# A nanobody on the aromatic face of a cold-shock protein

A phenylalanine stands out from a β-strand of the target, a cold-shock protein from Bacteroidota, on a face rich in aromatic rings and edged by polar residues. A nanobody of 119 residues was modelled against this face. No experiment supports the structures or binding outcomes described here; all are computed predictions.

Target sequence: MSPENIPLGIPKLENLPVDPIRSGTVTFFNESKGYGFIRDAQTQESLFVHVNGIAEQIKEGNTVTFQVEKGAKGLNAVKVKRLAK

Starting nanobody: QVQLVESGGGLVQAGGTLKLSCAASGSISDGGYWAWYRQAPGKQRELVASILTSGGTEYADSVKGRFTISKDNAENTLYLRMNSLKPEDTAVYYCKAERYEYYSNEEYWGQGTQVTVSS

The two are predicted to dock like this:
């Protein structure tokens, strides 16, 4: 689905037509429990990330790239990499 | 269950200063994320500023250098100090908080406070 088919507003991740490389900010990361959340820079949506979906160690405040996959409880960030140091 | 209540809005002349407050009815500091959003008539709601649990901040380009986000964890309160206000800053300002849990996040929104900047 292209952006022009969405009502006036920020595109929703669930409506993107391709599995694009996304960027965002790590807003929370709990290293001991192996999970966190990433805020997509374009949609401002918060996505769950499990440590198994992370290629590089991340922490709160990092800028990252990622892809979106549908998980059991909604959309997840996967293939997460730090964008730049 | 958390309730957010904004205050501190009002009418101010261009170049003026306002300080917004957002009081939470419960703690958000553990795994929390706070933000101010704003919505002008006929426009989409946009992020103004955010503050992470660690204290790291982010600002929209249009407000950098003029606005300062801060929080007081002991008072469960988020603040936005707005300096050098412009008519373009006129909007309803909303407080948002997210509490992160394992496998989920909970979003809380305030009802908004009006800021009007006259030229």

That phenylalanine, Phe37, shared the face with Phe28, Tyr35 and Phe48. Residues are numbered sequentially along each chain, not by an antibody scheme. Every mutation was made in the nanobody, and each mutant was compared with the reference, the best design up to that point.

## Contacts around target Thr27 and Glu60

The predicted consequence of mutating tyrosine 33 to aspartate and tyrosine 103 to valine was weakened binding. In CDR1, Tyr33 had rested on target Thr27 and Arg39 and hydrogen-bonded to the arginine, while Tyr103 in CDR3 had lain against target Phe48 and Lys73. The mutant could not be placed reliably, so no new contacts could be read.

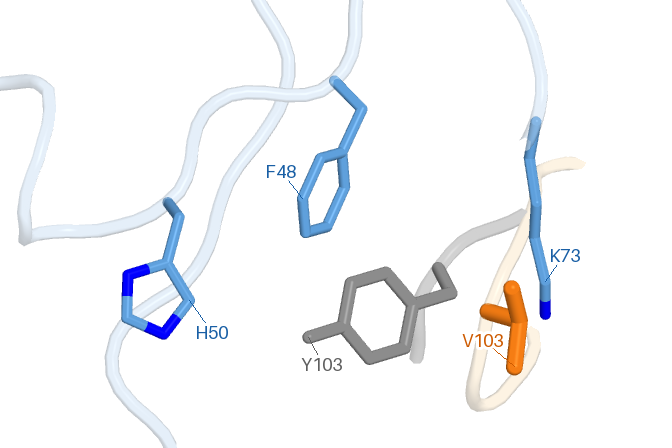
Tyrosine 103 (gray) to valine (orange), overlaid on the reference pose beside target Phe48, His50 and Lys73 (blue). These views use one predicted model apiece and draw its polar contacts as dashes; the text goes by what most predictions agree on, which may be fewer bonds.

Leucine 52 to glycine appeared, in the model, to impair binding. This CDR2 leucine had covered target Thr27 and Glu60, and without it no dependable pose emerged. Glycine offers no side chain to pack and may also have loosened the loop.

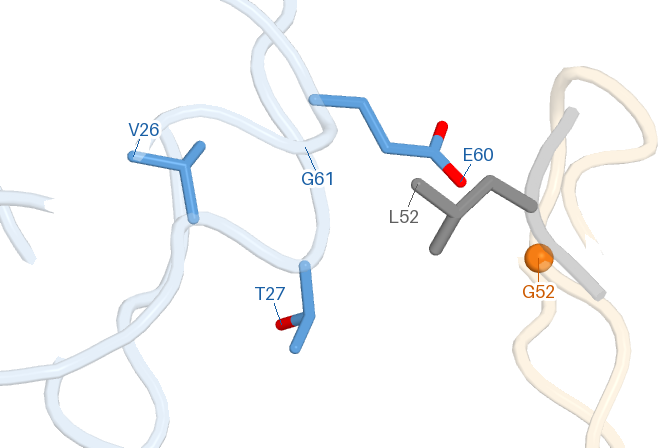
Leucine 52 to glycine, with target Val26, Thr27, Glu60 and Gly61.

Threonine 53 to methionine was predicted to leave complex formation essentially unaffected. This CDR2 position kept its backbone hydrogen bond to target Glu60, which needs no particular side chain. Methionine also reached target Phe28, without evident benefit, and was not retained.

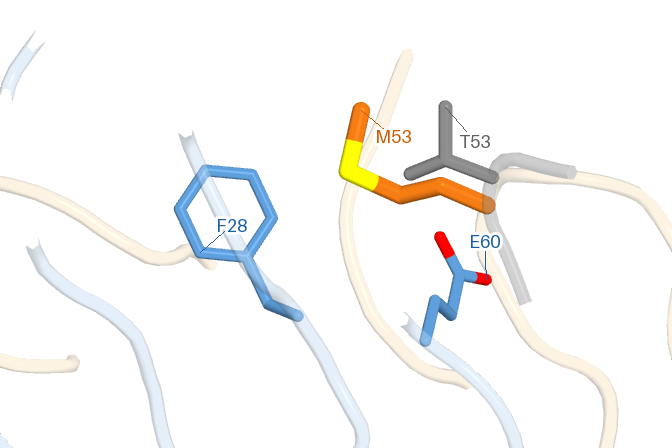
Threonine 53 to methionine, with target Phe28 and Glu60.

For predicted binding, serine 54 to histidine with glutamate 98 to arginine was detrimental. Ser54 in CDR2 had only grazed target Glu60, as Glu98 in CDR3 had grazed target Ser46. Such faint contacts did not explain why the pose became uncertain, although added bulk or the charge reversal could have contributed.

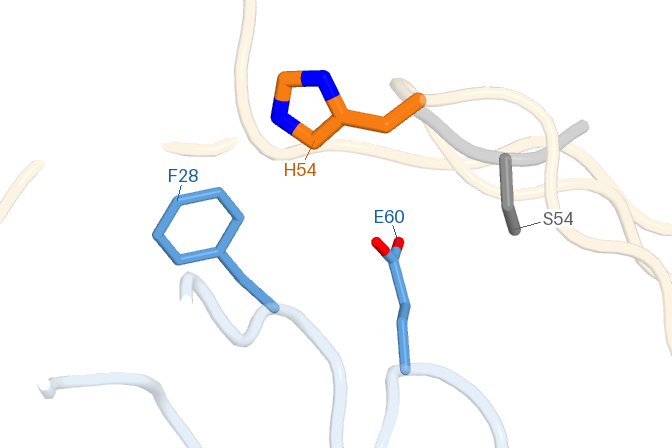
Serine 54 to histidine, with target Phe28 and Glu60.

Modelling threonine 53 to isoleucine suggested little change in binding. Like methionine, isoleucine kept the backbone bond to target Glu60 and leaned on target Phe28, but binder Tyr33 lost its hold on target Arg39. The reference stood.

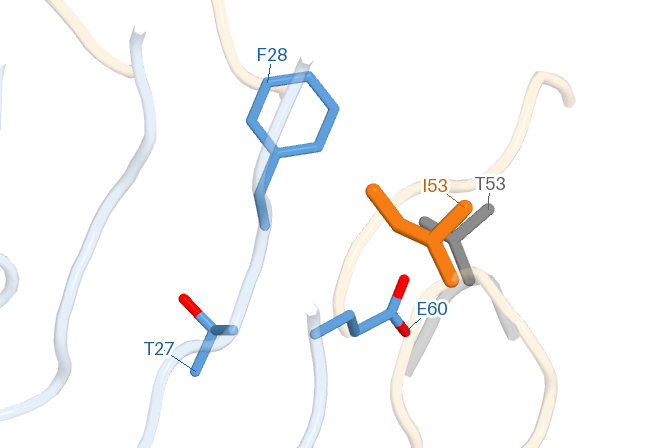
Threonine 53 to isoleucine, with target Thr27, Phe28 and Glu60.

Against the reference, tyrosine 33 to glutamine with leucine 52 to serine was computed to be flat for binding. Glutamine still met target Thr27 and hydrogen-bonded to target Arg39, while serine replaced leucine's packing with a hydrogen bond to target Glu60. Binder Thr53 lost its backbone bond to that glutamate, and framework Tyr37 settled against target Gln44. These exchanges apparently balanced, and neither mutation was kept.

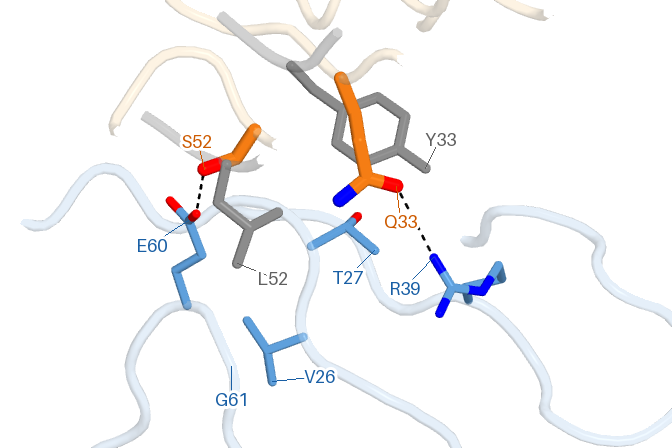
Tyrosine 33 to glutamine and leucine 52 to serine, with target Thr27, Arg39 and Glu60.

## CDR3 and the aromatic rings

The expected consequence of tyrosine 103 to valine alone was preserved binding. Valine still lay against target Phe48 and Lys73, so a small hydrophobic group seemed sufficient, though it was not adopted. This implicated Asp33, alone or in combination, in the first mutant's decline.

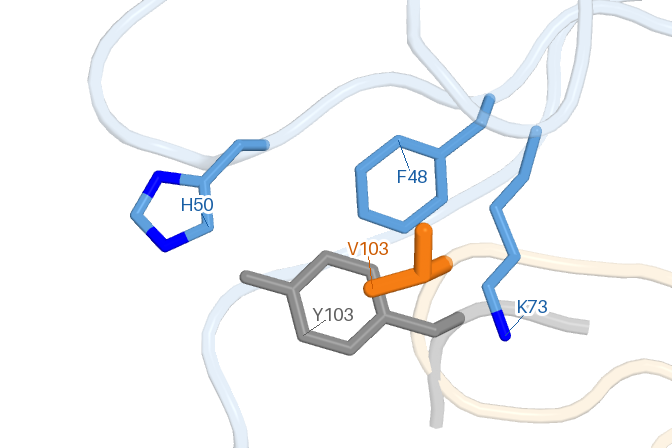
Tyrosine 103 to valine, with target Phe48, His50 and Lys73.

Glutamate 98 to arginine with tyrosine 103 to isoleucine appeared to impair modelled binding. No reliable pose showed whether isoleucine could take over the packing on target Phe48 and Lys73. Because the similar valine had been tolerated, suspicion fell on Arg98, which put a positive charge near target Ser46 but was never tested alone.

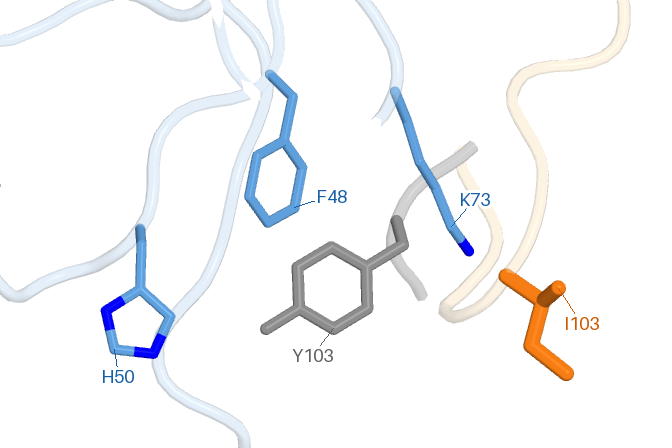
Tyrosine 103 to isoleucine, overlaid on the reference pose beside target Phe48, His50 and Lys73.

Tyrosine 33 to aspartate with tyrosine 102 to leucine was predicted to disfavor complex formation. Tyr102 in CDR3 had packed against target Tyr35 and bonded to it through the backbone; the mutant's placement was unresolved. Asp33 had again accompanied a decline despite the nearby target Arg39, although leucine may have shared responsibility.

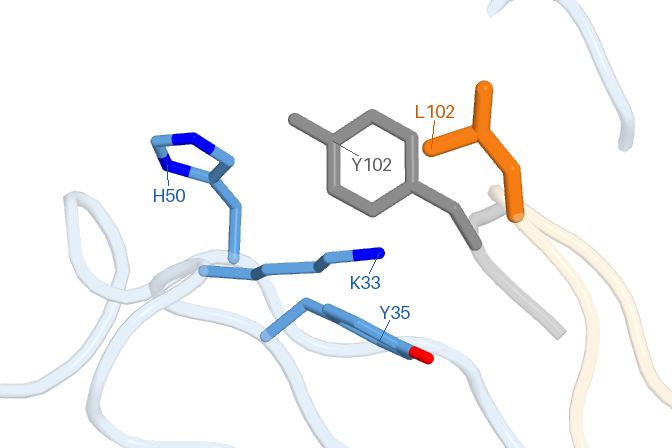
Tyrosine 102 to leucine, overlaid on the reference pose beside target Lys33, Tyr35 and His50.

## CDR2 at the edge of the sheet

For computed binding, leucine 52 to isoleucine with serine 54 to alanine was neutral. Isoleucine covered target Thr27 and Glu60 as leucine had, and alanine drew close to Glu60, forming a backbone hydrogen bond. Binder Thr53 lost its equivalent bond, and binder Tyr33 its bond to target Arg39. The reference was unchanged.

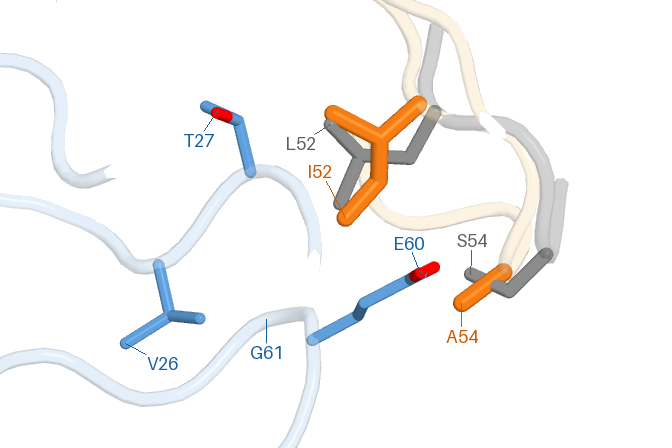
Leucine 52 to isoleucine and serine 54 to alanine, with target Thr27, Glu60 and Gly61.

The calculation for leucine 52 to tyrosine suggested poorer binding. Leucine's fit against target Thr27 and Glu60 gave way to an uncertain pose. Together with the glycine, serine and isoleucine mutants, this implied a space suited to a modest side chain, where a large ring may not fit.

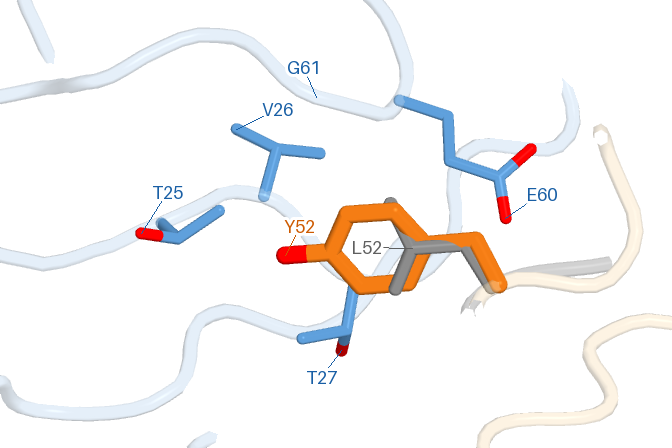
Leucine 52 to tyrosine, overlaid on the reference pose beside target Thr25, Thr27 and Glu60.

Relative to the reference, glutamate 58 to asparagine was about even in predicted binding. The CDR2 glutamate had only brushed target Thr25, and asparagine made no lasting contact. Little seemed to depend on this position at that stage, and glutamate stayed.

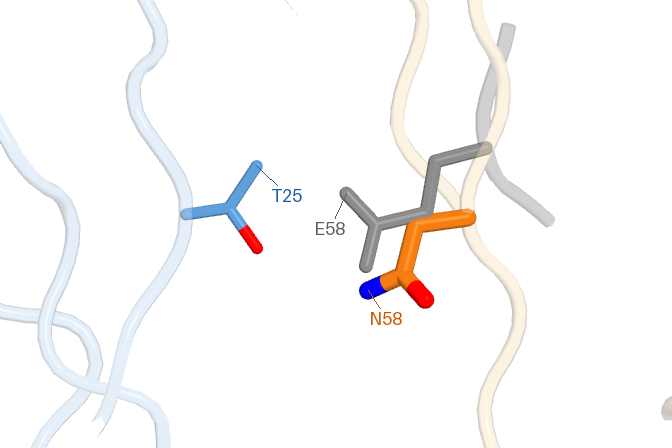
Glutamate 58 to asparagine, with target Thr25.

## The loops across the face

The predicted consequence of tyrosine 33 to serine with tyrosine 100 to phenylalanine was strengthened binding, and this mutant became the reference. Serine gave up target Arg39 and scarcely reached target Thr27. In CDR3, phenylalanine lost tyrosine's hydrogen bond to Thr27 but kept its packing on target Thr27, Phe28 and Phe37. Framework Tyr37 gained packing and a hydrogen bond with target Gln44. The smaller residue 33 may have let the nanobody settle differently, but neither mutation was isolated.

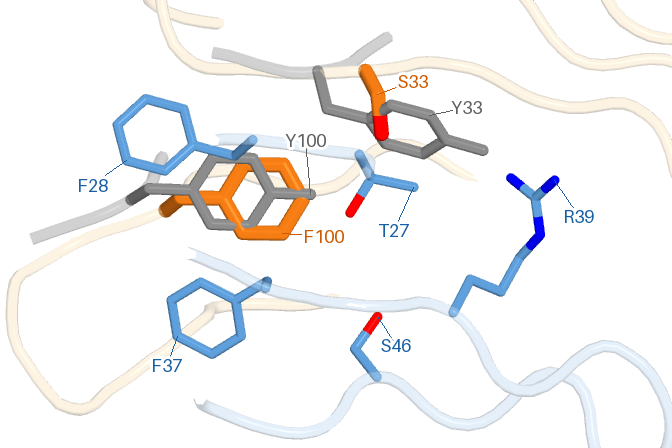
Tyrosine 33 to serine and tyrosine 100 to phenylalanine, with target Thr27, Phe28, Phe37 and Arg39.

Tyrosine 102 to lysine appeared in the model to impair binding. Lysine kept the backbone bond and packing with target Tyr35 and even reached target Phe48, so the contacts did not explain the loss. A positive charge near target Lys33 was one possible cause.

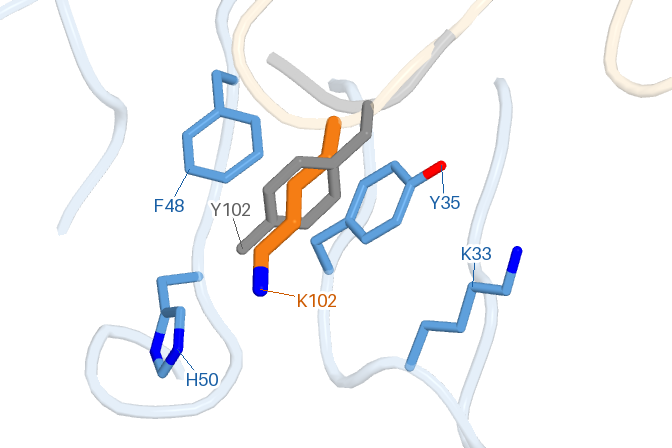
Tyrosine 102 to lysine, with target Lys33, Tyr35, Phe48 and His50.

Serine 50 to tryptophan was expected to disfavor complex formation. The CDR2 serine had hardly met target Arg39, whereas tryptophan spread over target Thr25, Thr27 and Arg39. Binder Glu58, which in the current reference hydrogen-bonded to Thr25 and formed a salt bridge with Arg39, lost both interactions. The ring probably displaced polar contacts worth more than its own packing.

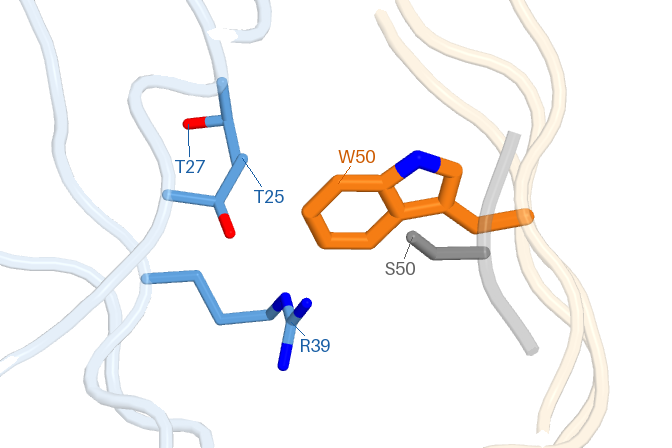
Serine 50 to tryptophan, with target Thr25, Thr27 and Arg39.

For modelled binding, leucine 52 to histidine with threonine 53 to arginine was detrimental. Histidine left target Thr27 and lay against target Glu60 and Gly61. Arginine traded the backbone bond to Glu60 for a salt bridge, packed on Glu60 and target Phe28, and bonded to the backbone of target Phe29. Binder Glu58 gained packing on target Thr25, but binder Ser54 lost the backbone bond it had by then made to Glu60. The new contacts apparently could not compensate for disturbing the loop.

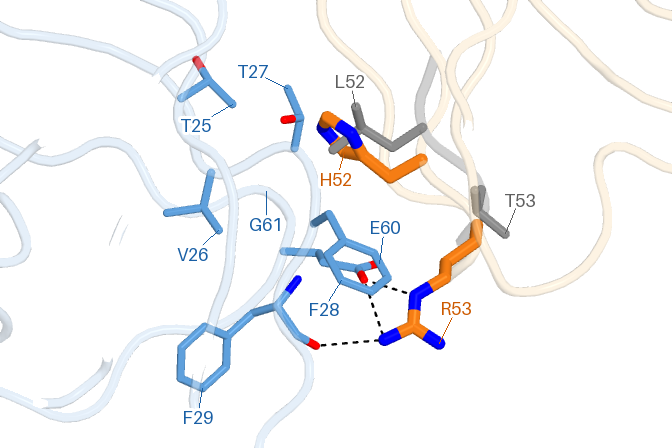
Leucine 52 to histidine and threonine 53 to arginine, with target Thr27, Phe28, Phe29, Glu60 and Gly61.

Modelling tyrosine 102 to asparagine suggested better binding, and the mutation was carried forward. Asparagine all but withdrew from target Tyr35. Binder Tyr103 took over the packing and backbone bond there, also meeting target Lys33 while leaving target Lys73. A short, uncharged residue probably allowed this shift, which the long lysine had not produced.

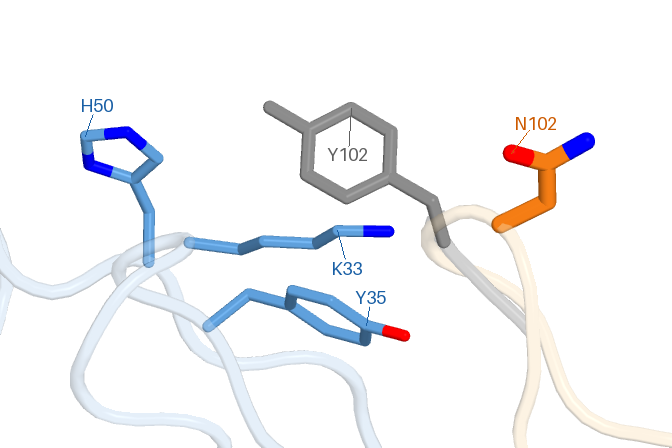
Tyrosine 102 to asparagine, with target Lys33, Tyr35 and His50.

Against that reference, serine 54 to lysine with phenylalanine 100 to tyrosine was computed to be positive for binding, and both mutations were kept. Lysine retained the backbone bond to target Glu60 and replaced serine's side-chain bond with packing, while binder Thr53 added packing and a hydrogen bond to Glu60. The restored tyrosine stayed on target Phe28 and Phe37 and met target Thr27 with a hydrogen bond instead of packing. Lysine's charge may have suited the glutamate, though no salt bridge appeared, and the gain could not be assigned to either mutation.

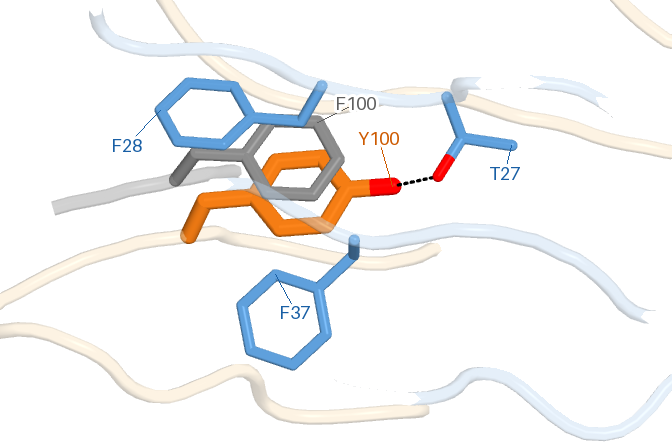
Phenylalanine 100 to tyrosine, with target Thr27, Phe28 and Phe37.

The predicted consequence of tyrosine 100 to glycine with asparagine 102 to glycine was greatly weakened binding, and the mutant was discarded. No credible pose remained. Asn102 had only skimmed target Lys33 and Tyr35, so losing the ring that lay on target Phe28 and Phe37 was the likelier cause, perhaps compounded by a more flexible CDR3.

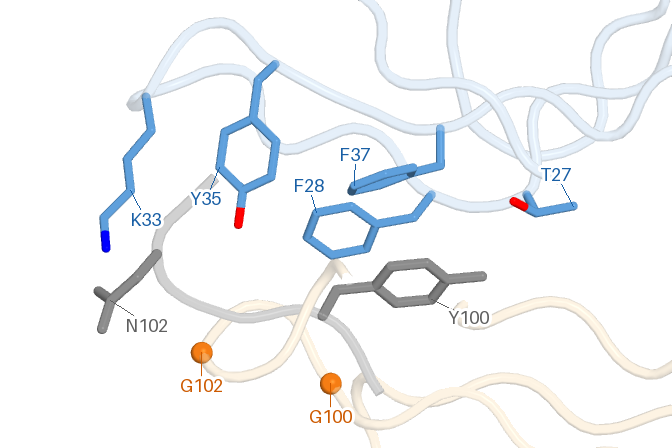
Tyrosine 100 and asparagine 102 to glycine, overlaid on the reference pose beside target Thr27, Phe28, Lys33, Tyr35 and Phe37.

## What the target wants from a binder

The best design carried tyrosine 33 to serine, serine 54 to lysine and tyrosine 102 to asparagine, with position 100 back at tyrosine. Its interface was modelled with confidence, and its predicted binding was far better than that of the starting nanobody.

Final nanobody: QVQLVESGGGLVQAGGTLKLSCAASGSISDGGSWAWYRQAPGKQRELVASILTKGGTEYADSVKGRFTISKDNAENTLYLRMNSLKPEDTAVYYCKAERYENYSNEEYWGQGTQVTVSS

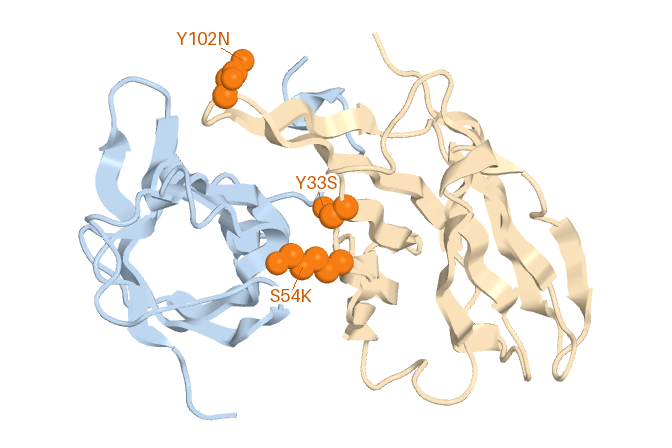
The whole complex, with the target pale blue, the nanobody pale orange and side chains that differ from the start as orange spheres.

The predictions favored an aromatic ring at binder position 100, lying on target Phe28 and Phe37, with binder Asn105 also against Phe37. They favored a short, neutral asparagine at 102, with binder Tyr103 spanning target Lys33, Tyr35 and Phe48; valine sufficed at 103 in the starting design. In CDR2, they favored leucine or a similarly sized residue at 52 against target Thr27 and Glu60, with Thr53 and Lys54 holding Glu60 through their backbones. Polar pairs completed the interface: binder Glu58 with target Arg39, binder Glu98 with target Ser46, and binder Tyr37 with target Gln44, alongside a small serine at binder position 33.

The predictions disfavored glycine or tyrosine at binder position 52, tryptophan at 50 and lysine at 102. Asp33, Arg98, His54, His52 with Arg53, and glycines at 100 and 102 also warranted caution, though each was seen only in double mutants. Extra contacts brought no predicted benefit in themselves; the favored designs kept a ring on the target's phenylalanines and left room for the polar pairs around them.